Side-chain substitutions in a helical minibinder against a CutC family protein

The surface covered by the binder is a mostly helical face near the C-terminal end of the target. It offers greasy patches built around leucine and phenylalanine, a histidine and several small polar side chains, and charged groups of both signs at its edges. The target is a PF03932 family protein, CutC, from Micrococcaceae, and the sequence used may be one domain of it. The binder is a 69-residue minibinder. No measured affinities support anything below: the structures and the binding outcomes alike are computed predictions.

Target sequence: MPTPVLLEIAVTGSEGALVAVNAGADRLEICEALEIGGITSNPETIQATLEVAGSVGVHALIRPRGGNFVYSPAEIKLMVEQARRTAGQGIAGLVIGALDAQGDVDVPCMLELIAAAREANPDIELTFHRAIDASADPVAVVGQLIELDFTRVLSSGGATAAPDGVQTLAAMASAANGKIQIMAGGGMQPQTISAVLEAGVNAVHFSAKAQAPDGSYWITGAHNVSLLRSTLDKFLDSAGHNNI

Starting binder sequence: RRKTLAEKRAEAVRLLRLYIEIYGGPGTVGEVREYVAFLKKIFGNEEIAAVLEEILEEWEAEMAELAAQ

Modelled complex:
Amino acid sequence: MPTPVLLEIAVTGSEGALVAVNAGADRLEICEALEIGGITSNPETIQATLEVAGSVGVHALIRPRGGNFVYSPAEIKLMVEQARRTAGQGIAGLVIGALDAQGDVDVPCMLELIAAAREANPDIELTFHRAIDASADPVAVVGQLIELDFTRVLSSGGATAAPDGVQTLAAMASAANGKIQIMAGGGMQPQTISAVLEAGVNAVHFSAKAQAPDGSYWITGAHNVSLLRSTLDKFLDSAGHNNI
Amino acid sequence: RRKTLAEKRAEAVRLLRLYIEIYGGPGTVGEVREYVAFLKKIFGNEEIAAVLEEILEEWEAEMAELAAQ
Repeated sequence: MPTPVLLEIAVTGSEGALVAVNAGADRLEICEALEIGGITSNPETIQATLEVAGSVGVHALIRPRGGNFVYSPAEIKLMVEQARRTAGQGIAGLVIGALDAQGDVDVPCMLELIAAAREANPDIELTFHRAIDASADPVAVVGQLIELDFTRVLSSGGATAAPDGVQTLAAMASAANGKIQIMAGGGMQPQTISAVLEAGVNAVHFSAKAQAPDGSYWITGAHNVSLLRSTLDKFLDSAGHNNI
Repeated sequence: RRKTLAEKRAEAVRLLRLYIEIYGGPGTVGEVREYVAFLKKIFGNEEIAAVLEEILEEWEAEMAELAAQ
């Protein structure tokens, strides 16, 4: 079945969120510090982002630090507190993930985060983030995420960049069997969209960043989002995705 | 609803020029070629392909001139 493929843009504040929405993002991920892969945004940034997003859903990253995804009890406690607070802000979804020391999904951690999030917002969507790419078997993890009632997983197919992981992404999409969305992200460019979409993913995730005018920090580039939107739309139109 | 050939051609040209504006440089010639190949496949029209190749060739020559400096 040809299904619409959504464009998710990672943003770091309300100005970037407004840029992304106006340029055609279908969903936003709000985070802080994209240069280290993103961490949890402060409540004020999340609130400001919600105020400009309109009907576009805002999904918030819960990640306490850069580096690996094996968290201490204190870090897990912080993540649970962040998830509860953030889920109560009117967010559409949370983006979470953790591994145990063996590289398997940290199921106890996930259960705590899910419980905290759903206590605050019973309808919240859940995305498992790129921790899956550090797991021993991303394809097997898809089945676990279905059992945990995740909405979606963000993956590069276990590779540094998603175009290099397309075989694994295809296997993940097959394993998902329509029960969880597969979202491709990591190291993607507009011209690599077709290979990733042919693997059967449901969404693509980009940061769409450009340098600020003085070159000292990153912003959401309006032209970057527009190019991604147009490129994705043209591919979907040519593949017949818009006919169903 | 239906786009004319002229409208499709203009769209393809706009996308290529926007890609070049954002990503183009002497170090990204390969990436630009990949995007041209993508557009040619997606638009599936020989006239459009020819225009995209002409733009690519002109731009590649500019990049080669720049790299020689």

In the starting model, binder helix 1 supplies L18, Y19, I22 and Y23, which gather around target L227 and its neighbors P190, Q191, H223 and N224. Binder helix 2 supplies Y35, F38, I42 and F43, which reach P190, Q191, S194, T231, K234 and F235 of the target. At the edges, binder E11 pairs with target K234, binder K41 pairs with target E198, and binder R14 hydrogen-bonds to target S230. Each step below mutates the best design so far, called the parent. A mutation is carried forward only if the variant is predicted to bind better than its parent.

Step 1. The mutations are E11→K and I22→L, both on helix 1. In the parent, E11 forms a salt bridge with target K234, and I22 sits against H223, N224 and L227. For the double variant, binding to the target probably deteriorates, and by a large margin, so the parent stays. The model no longer settles on a reliable placement, so no new contacts can be read. A likely contributor is charge: K11 would face K234 with the same sign. The share due to I22→L is unknown.

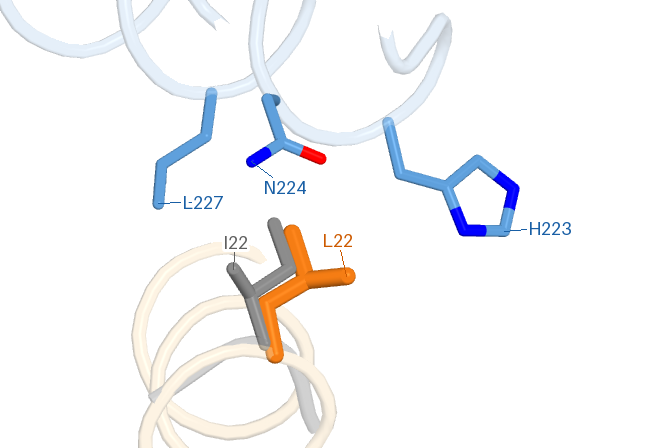
Close-up of I22→L laid onto the parent's pose, with the old side chain in gray, the new one in orange and target residues H223, N224 and L227 in blue. Dashes in these pictures mark polar contacts in a single prediction; the description keeps to bonds found in a majority of the models.

Step 2. The mutations are L18→A on helix 1 and F43→K on helix 2. L18 rests on target H223 and L227, while F43 lies against target K234. Together, L18→A and F43→K are predicted to make binding far weaker, and the parent is kept. The binder's position becomes uncertain in the model. Alanine probably fills too little of the space beside L227, and K43 would bring a second positive charge towards K234; the two effects cannot be separated.

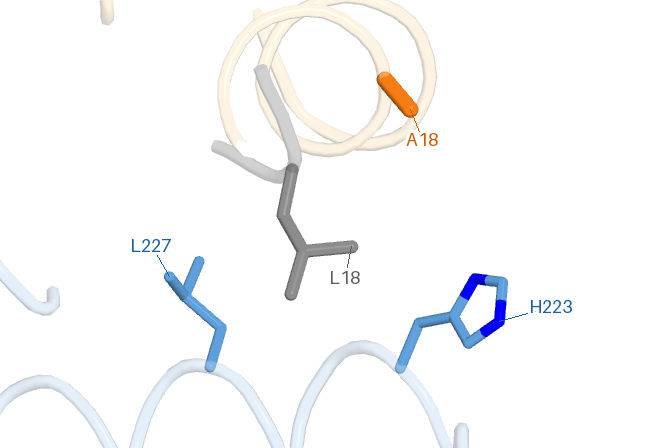
Close-up of L18→A laid onto the parent's pose, with target residues H223 and L227.

Step 3. The mutations are Y19→L and F43→D. Y19 touches target P190, Q191 and L227 and hydrogen-bonds to Q191; F43 again lies against K234. Y19→L with F43→D on the binder: predicted binding is far down against the parent, which remains in place. No dependable pose emerges. Leucine is greasy but has neither the ring nor the hydroxyl of tyrosine, which may be the cost here. D43 could in principle attract K234, but any such benefit does not rescue the pair.

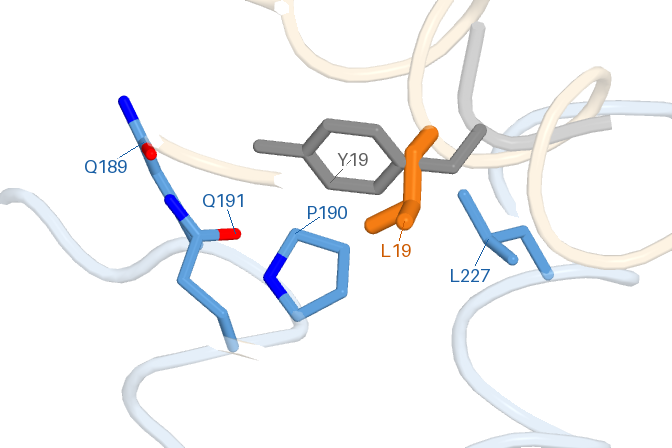
Close-up of Y19→L laid onto the parent's pose, with target residues Q189, P190, Q191 and L227.

Step 4. The single mutation is F38→W, on helix 2. F38 contacts target S194, T231 and F235. In the F38→W variant, the bond with the target is predicted to be about as strong as in the parent, so the mutation is not carried forward. W38 keeps T231 and F235, gains K234 and no longer touches S194. One large aromatic side chain replaces another, which probably explains the small effect.

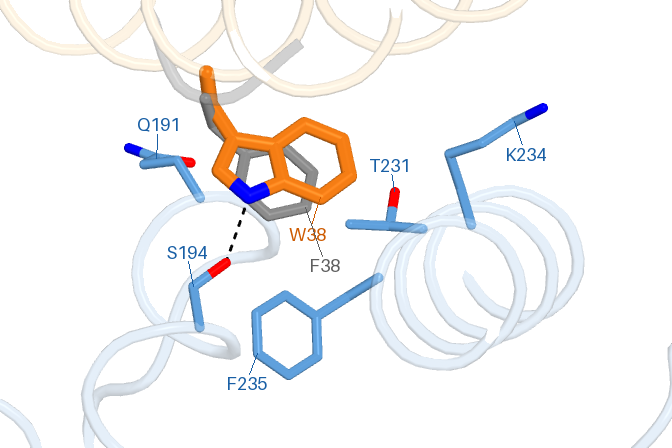
Close-up of F38→W, with target residues Q191, S194, T231, K234 and F235.

Step 5. The mutations are I22→K on helix 1 and Y35→H on helix 2. I22 sits against target H223, N224 and L227; Y35 touches P190 and Q191 and hydrogen-bonds to T231. For this variant, binding to the target probably deteriorates sharply, and the parent is unchanged. The model cannot place the binder with confidence. K22 would put a charge beside the greasy L227, a plausible reason for at least part of the loss, though Y35→H may contribute as well.

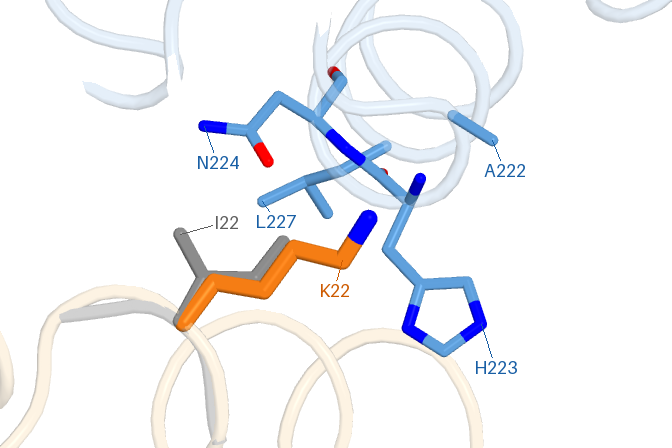
Close-up of I22→K laid onto the parent's pose, with target residues A222, H223, N224 and L227.

Step 6. The mutations are E34→I and Y35→N, neighbors on helix 2. E34 has only a marginal contact with target Q191, whereas Y35 touches P190 and Q191 and hydrogen-bonds to T231. E34→I plus Y35→N is expected to make binding much weaker, and the parent stands. The predicted pose is too uncertain to yield contacts. Asparagine is polar but small and lacks an aromatic ring, so it probably cannot cover P190 as tyrosine does. The part played by I34 is unresolved.

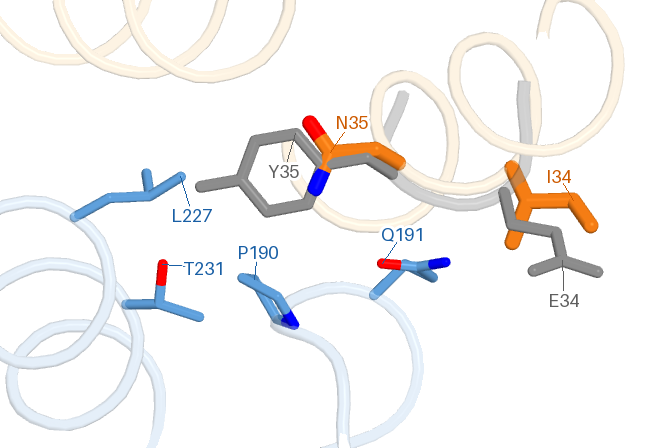
Close-up of Y35→N and E34→I, with target residues P190, Q191, L227 and T231.

Step 7. The mutations are Y19→E and E21→I, both on helix 1. Y19 touches target P190, Q191 and L227 and hydrogen-bonds to Q191; E21 only grazes H223. Y19→E with E21→I on the binder: modelled binding is far down against the parent, which is retained. Again the binder has no trustworthy position. A negative charge at position 19 would sit poorly against P190 and L227, a likely cause, although E21→I is not tested separately.

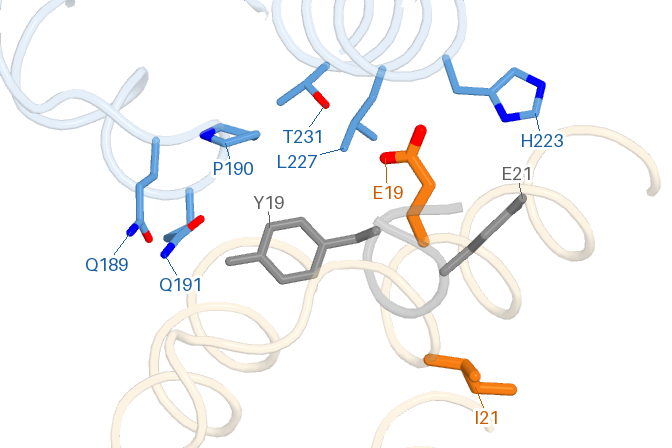
Close-up of Y19→E and E21→I laid onto the parent's pose, with target residues Q189, P190, Q191, H223, L227 and T231.

Step 8. The single mutation is I22→V, on helix 1. I22 sits against target H223, N224 and L227. In the I22→V variant, the bond with the target is predicted to be stronger than in the parent, by a clear margin, and V22 is carried forward. V22 touches the same three residues. Elsewhere, E11 now lies against K234, and R14 loses its hydrogen bond to S230. Valine is slightly smaller but still greasy and branched next to the backbone, which may suit this spot.

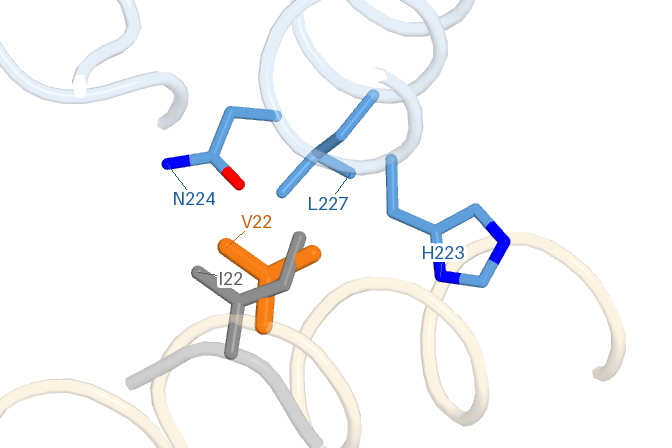
Close-up of I22→V, with target residues H223, N224 and L227.

Step 9. The mutations are L18→W and V22→L, one helical turn apart. L18 rests on target H223 and L227, and V22 on H223, N224 and L227. For the double variant, binding to the target probably deteriorates by a wide margin, so the parent with V22 remains. The model loses a firm placement. Both new side chains are bulkier than the old ones, and crowding around H223 and L227 is a reasonable inference, with neither mutation singled out.

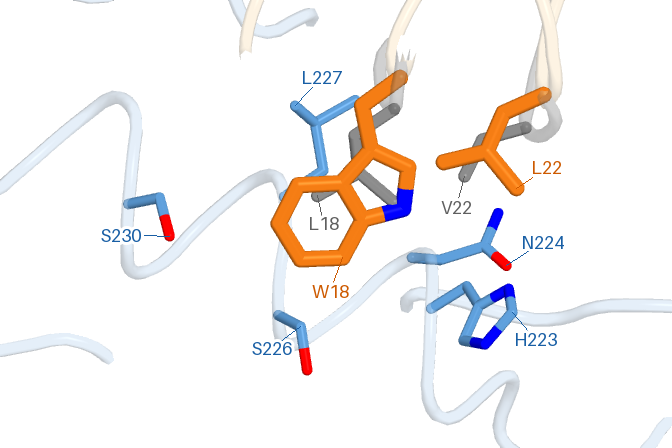
Close-up of L18→W and V22→L, with target residues H223, N224, S226, L227 and S230.

Step 10. The single mutation is Y19→D. Y19 still touches target P190, Q191 and L227 and hydrogen-bonds to Q191. Y19→D is predicted to make binding far weaker, and the parent does not change. No reliable pose is found. With nothing else altered, the loss belongs to this position: a short, charged side chain probably cannot replace a large aromatic one beside P190 and L227.

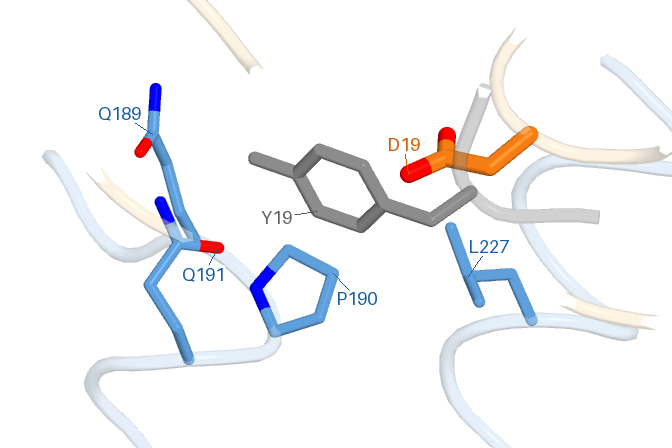
Close-up of Y19→D laid onto the parent's pose, with target residues Q189, P190, Q191 and L227.

Step 11. The mutations are Y35→E and F38→Y on helix 2. Y35 touches target P190 and Q191 and hydrogen-bonds to T231; F38 in this parent contacts Q191, S194, T231 and F235. Y35→E with F38→Y on the binder: predicted binding is far down against the parent, which is kept. The interface cannot be read with any certainty. E35 loses the aromatic ring and adds a charge next to P190, a likely problem, while the effect of Y38 alone is unknown.

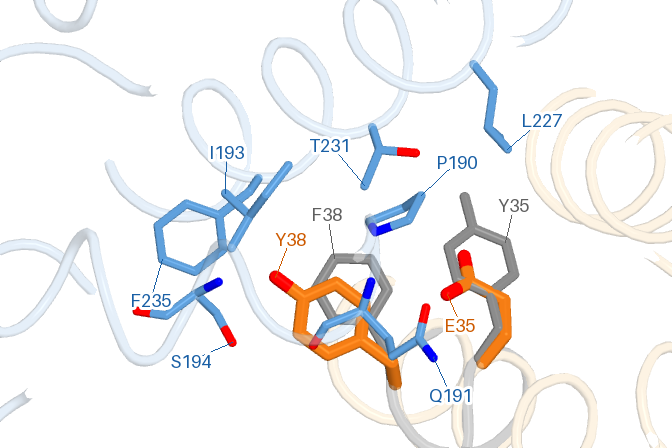
Close-up of F38→Y and Y35→E laid onto the parent's pose, with target residues P190, Q191, I193, S194, L227, T231 and F235.

Step 12. The single mutation is Y35→M. Y35 touches target P190 and Q191 and hydrogen-bonds to T231. In the Y35→M variant, the bond with the target is predicted to be far weaker than in the parent, so Y35 stays. The model gives no settled pose. Methionine is sizeable and greasy, which suggests that bulk alone is not enough here and that the ring, the hydroxyl or both matter.

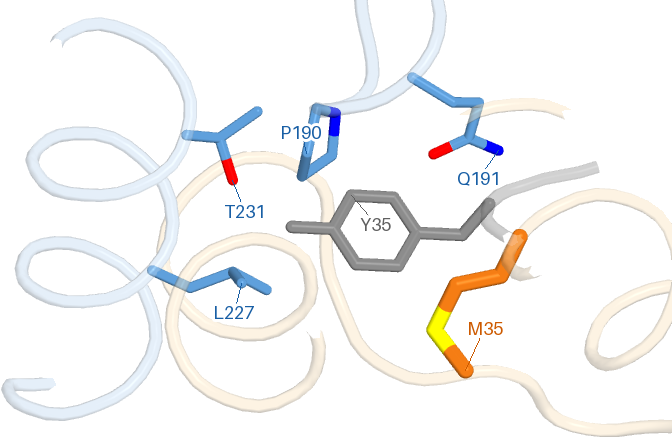
Close-up of Y35→M laid onto the parent's pose, with target residues P190, Q191, L227 and T231.

Step 13. The mutations are G30→P and F38→L, both on helix 2. G30 has no steady contact with the target; F38 contacts Q191, S194, T231 and F235. For the double variant, binding to the target probably improves clearly, and P30 and L38 are both carried forward. P30 also makes no steady contact, and L38 keeps only Q191 and F235. Y35 now also touches T231, and K41 forms a salt bridge with E198, while E34 loses a hydrogen bond to Q191 and F43 leaves K234. Leucine remains greasy against F235, but the gain cannot be assigned to either mutation.

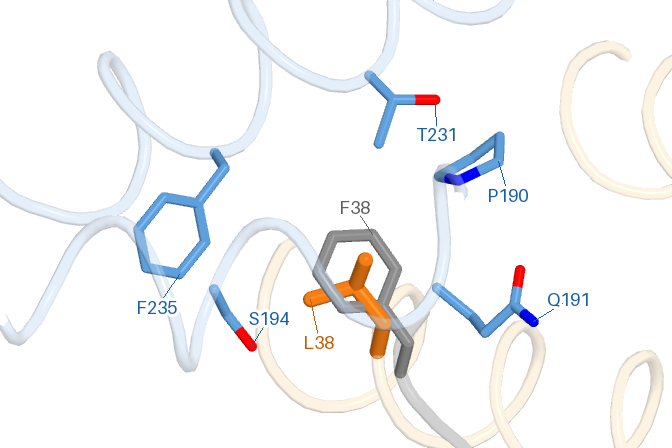
Close-up of F38→L, with target residues P190, Q191, S194, T231 and F235.

Step 14. The mutations are E21→D on helix 1 and K41→E on helix 2. E21 hydrogen-bonds to target H223, and K41 forms a salt bridge with target E198. Together, E21→D and K41→E are predicted to make binding far weaker, and the parent holds. The binder's placement becomes unreliable. E41 would face E198 with the same charge, which is probably harmful; the shorter D21 may also lose reach towards H223.

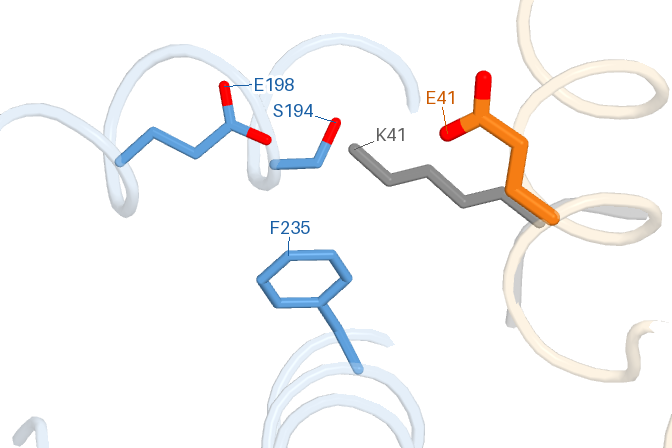
Close-up of K41→E laid onto the parent's pose, with target residues S194, E198 and F235.

Step 15. The single mutation is R2→K, in the loop before helix 1. R2 has no steady contact with the target. R2→K on the binder: predicted binding is down against the parent, plainly but not drastically, and R2 is kept. K2 makes no steady contact either, and V22 no longer touches N224. The charge is unchanged, and the contacts do not convincingly explain the drop.

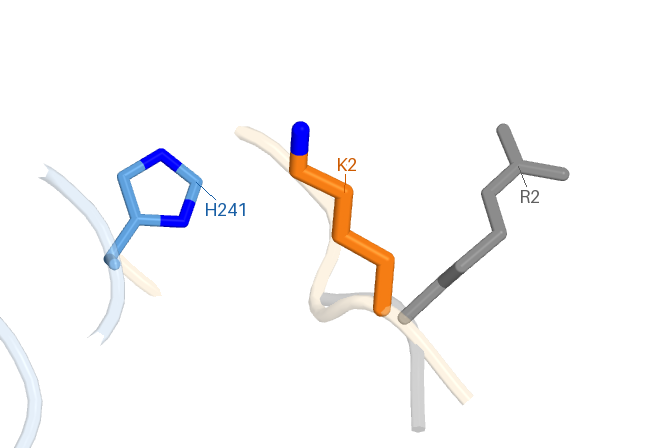
Close-up of R2→K, with target residue H241.

Step 16. The mutations are V51→T and E53→Q, both on helix 3. Neither V51 nor E53 has a steady contact with the target. In this variant, the bond with the target is predicted to be clearly stronger than in the parent, and T51 and Q53 are carried forward. The new side chains do not reach the target either. The contacts offer no explanation, and the two mutations are not separated.

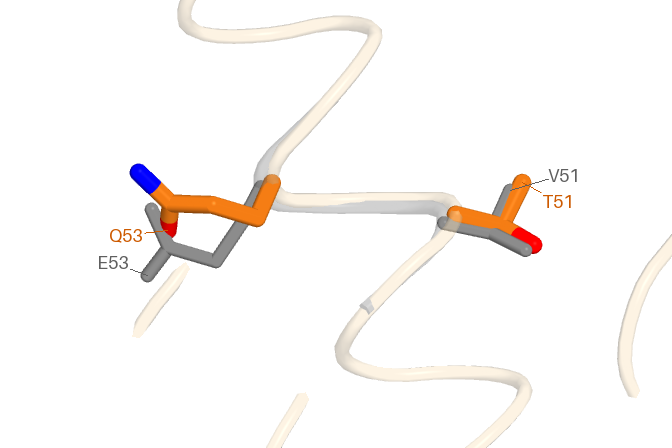
Close-up of V51→T and E53→Q, with no target residue close enough to be drawn.

Step 17. The mutations are Y19→F on helix 1 and A49→S on helix 3. Y19 touches target P190, Q191 and L227 and hydrogen-bonds to Q191; A49 has no steady contact. For the double variant, binding to the target probably deteriorates greatly, so the parent is retained. F19 still touches all three residues but has no hydrogen bond to Q191, and E21 loses its own to H223. The missing hydroxyl is a likely factor, though A49→S is not excluded.

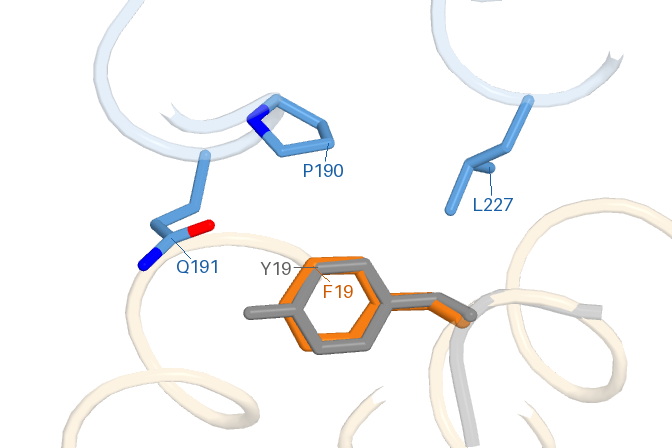
Close-up of Y19→F, with target residues P190, Q191 and L227.

The best design overall is therefore the product of step 16. It differs from the start by I22→V, G30→P, F38→L, V51→T and E53→Q, and is predicted to bind far better than the start, with a confidently modelled interface.

Final binder sequence: RRKTLAEKRAEAVRLLRLYIEVYGGPGTVPEVREYVALLKKIFGNEEIAATLQEILEEWEAEMAELAAQ

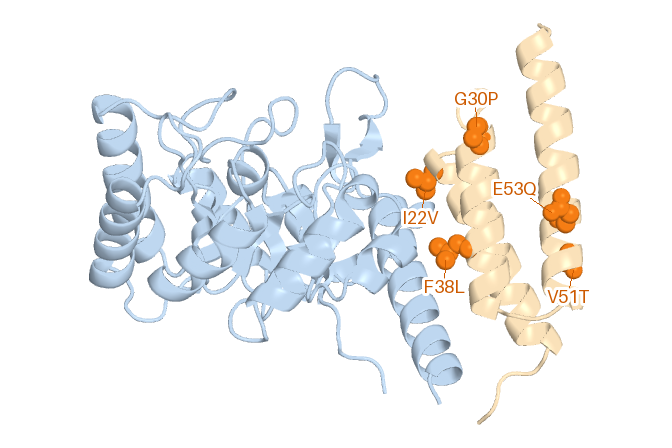
The whole final complex, with the target in pale blue, the binder in pale orange and the side chains that differ from the start as orange spheres.

What the predictions favor on this target is a greasy core with a few well-placed polar groups. Two binder tyrosines appear central. Y19 covers P190, Q191 and L227 and hydrogen-bonds to Q191; D alone is predicted to be very damaging there, and L, E and F also fare badly, each alongside another mutation. Y35 covers P190, Q191 and T231 and hydrogen-bonds to T231; M alone is predicted to fail badly, as do H, N and E in pairs. Both positions seem to want an aromatic ring that also carries a hydroxyl.

Beside H223 and L227, the predictions favor medium-sized greasy side chains. Position 22 does best with V, while L and K appear only in losing pairs. L18 is best left alone, since both the smaller A and the larger W belong to pairs that lose heavily. Position 38, against F235, is more tolerant: W is about neutral, and L arrives with a gain shared with G30→P.

At the edges, charge should complement the target: a negative side chain at position 11 near K234, and a positive one at position 41 near E198. Reversing either coincides with a large predicted loss, though never in isolation. E21, which hydrogen-bonds to H223, is also worth keeping. K3 lies close to K234 with the same charge, a possible weak point that remains untested.

Finally, positions away from the target still matter in the predictions. R2→K costs binding and the helix 3 pair improves it, without contacts that explain why, so such sites are better tested than reasoned about.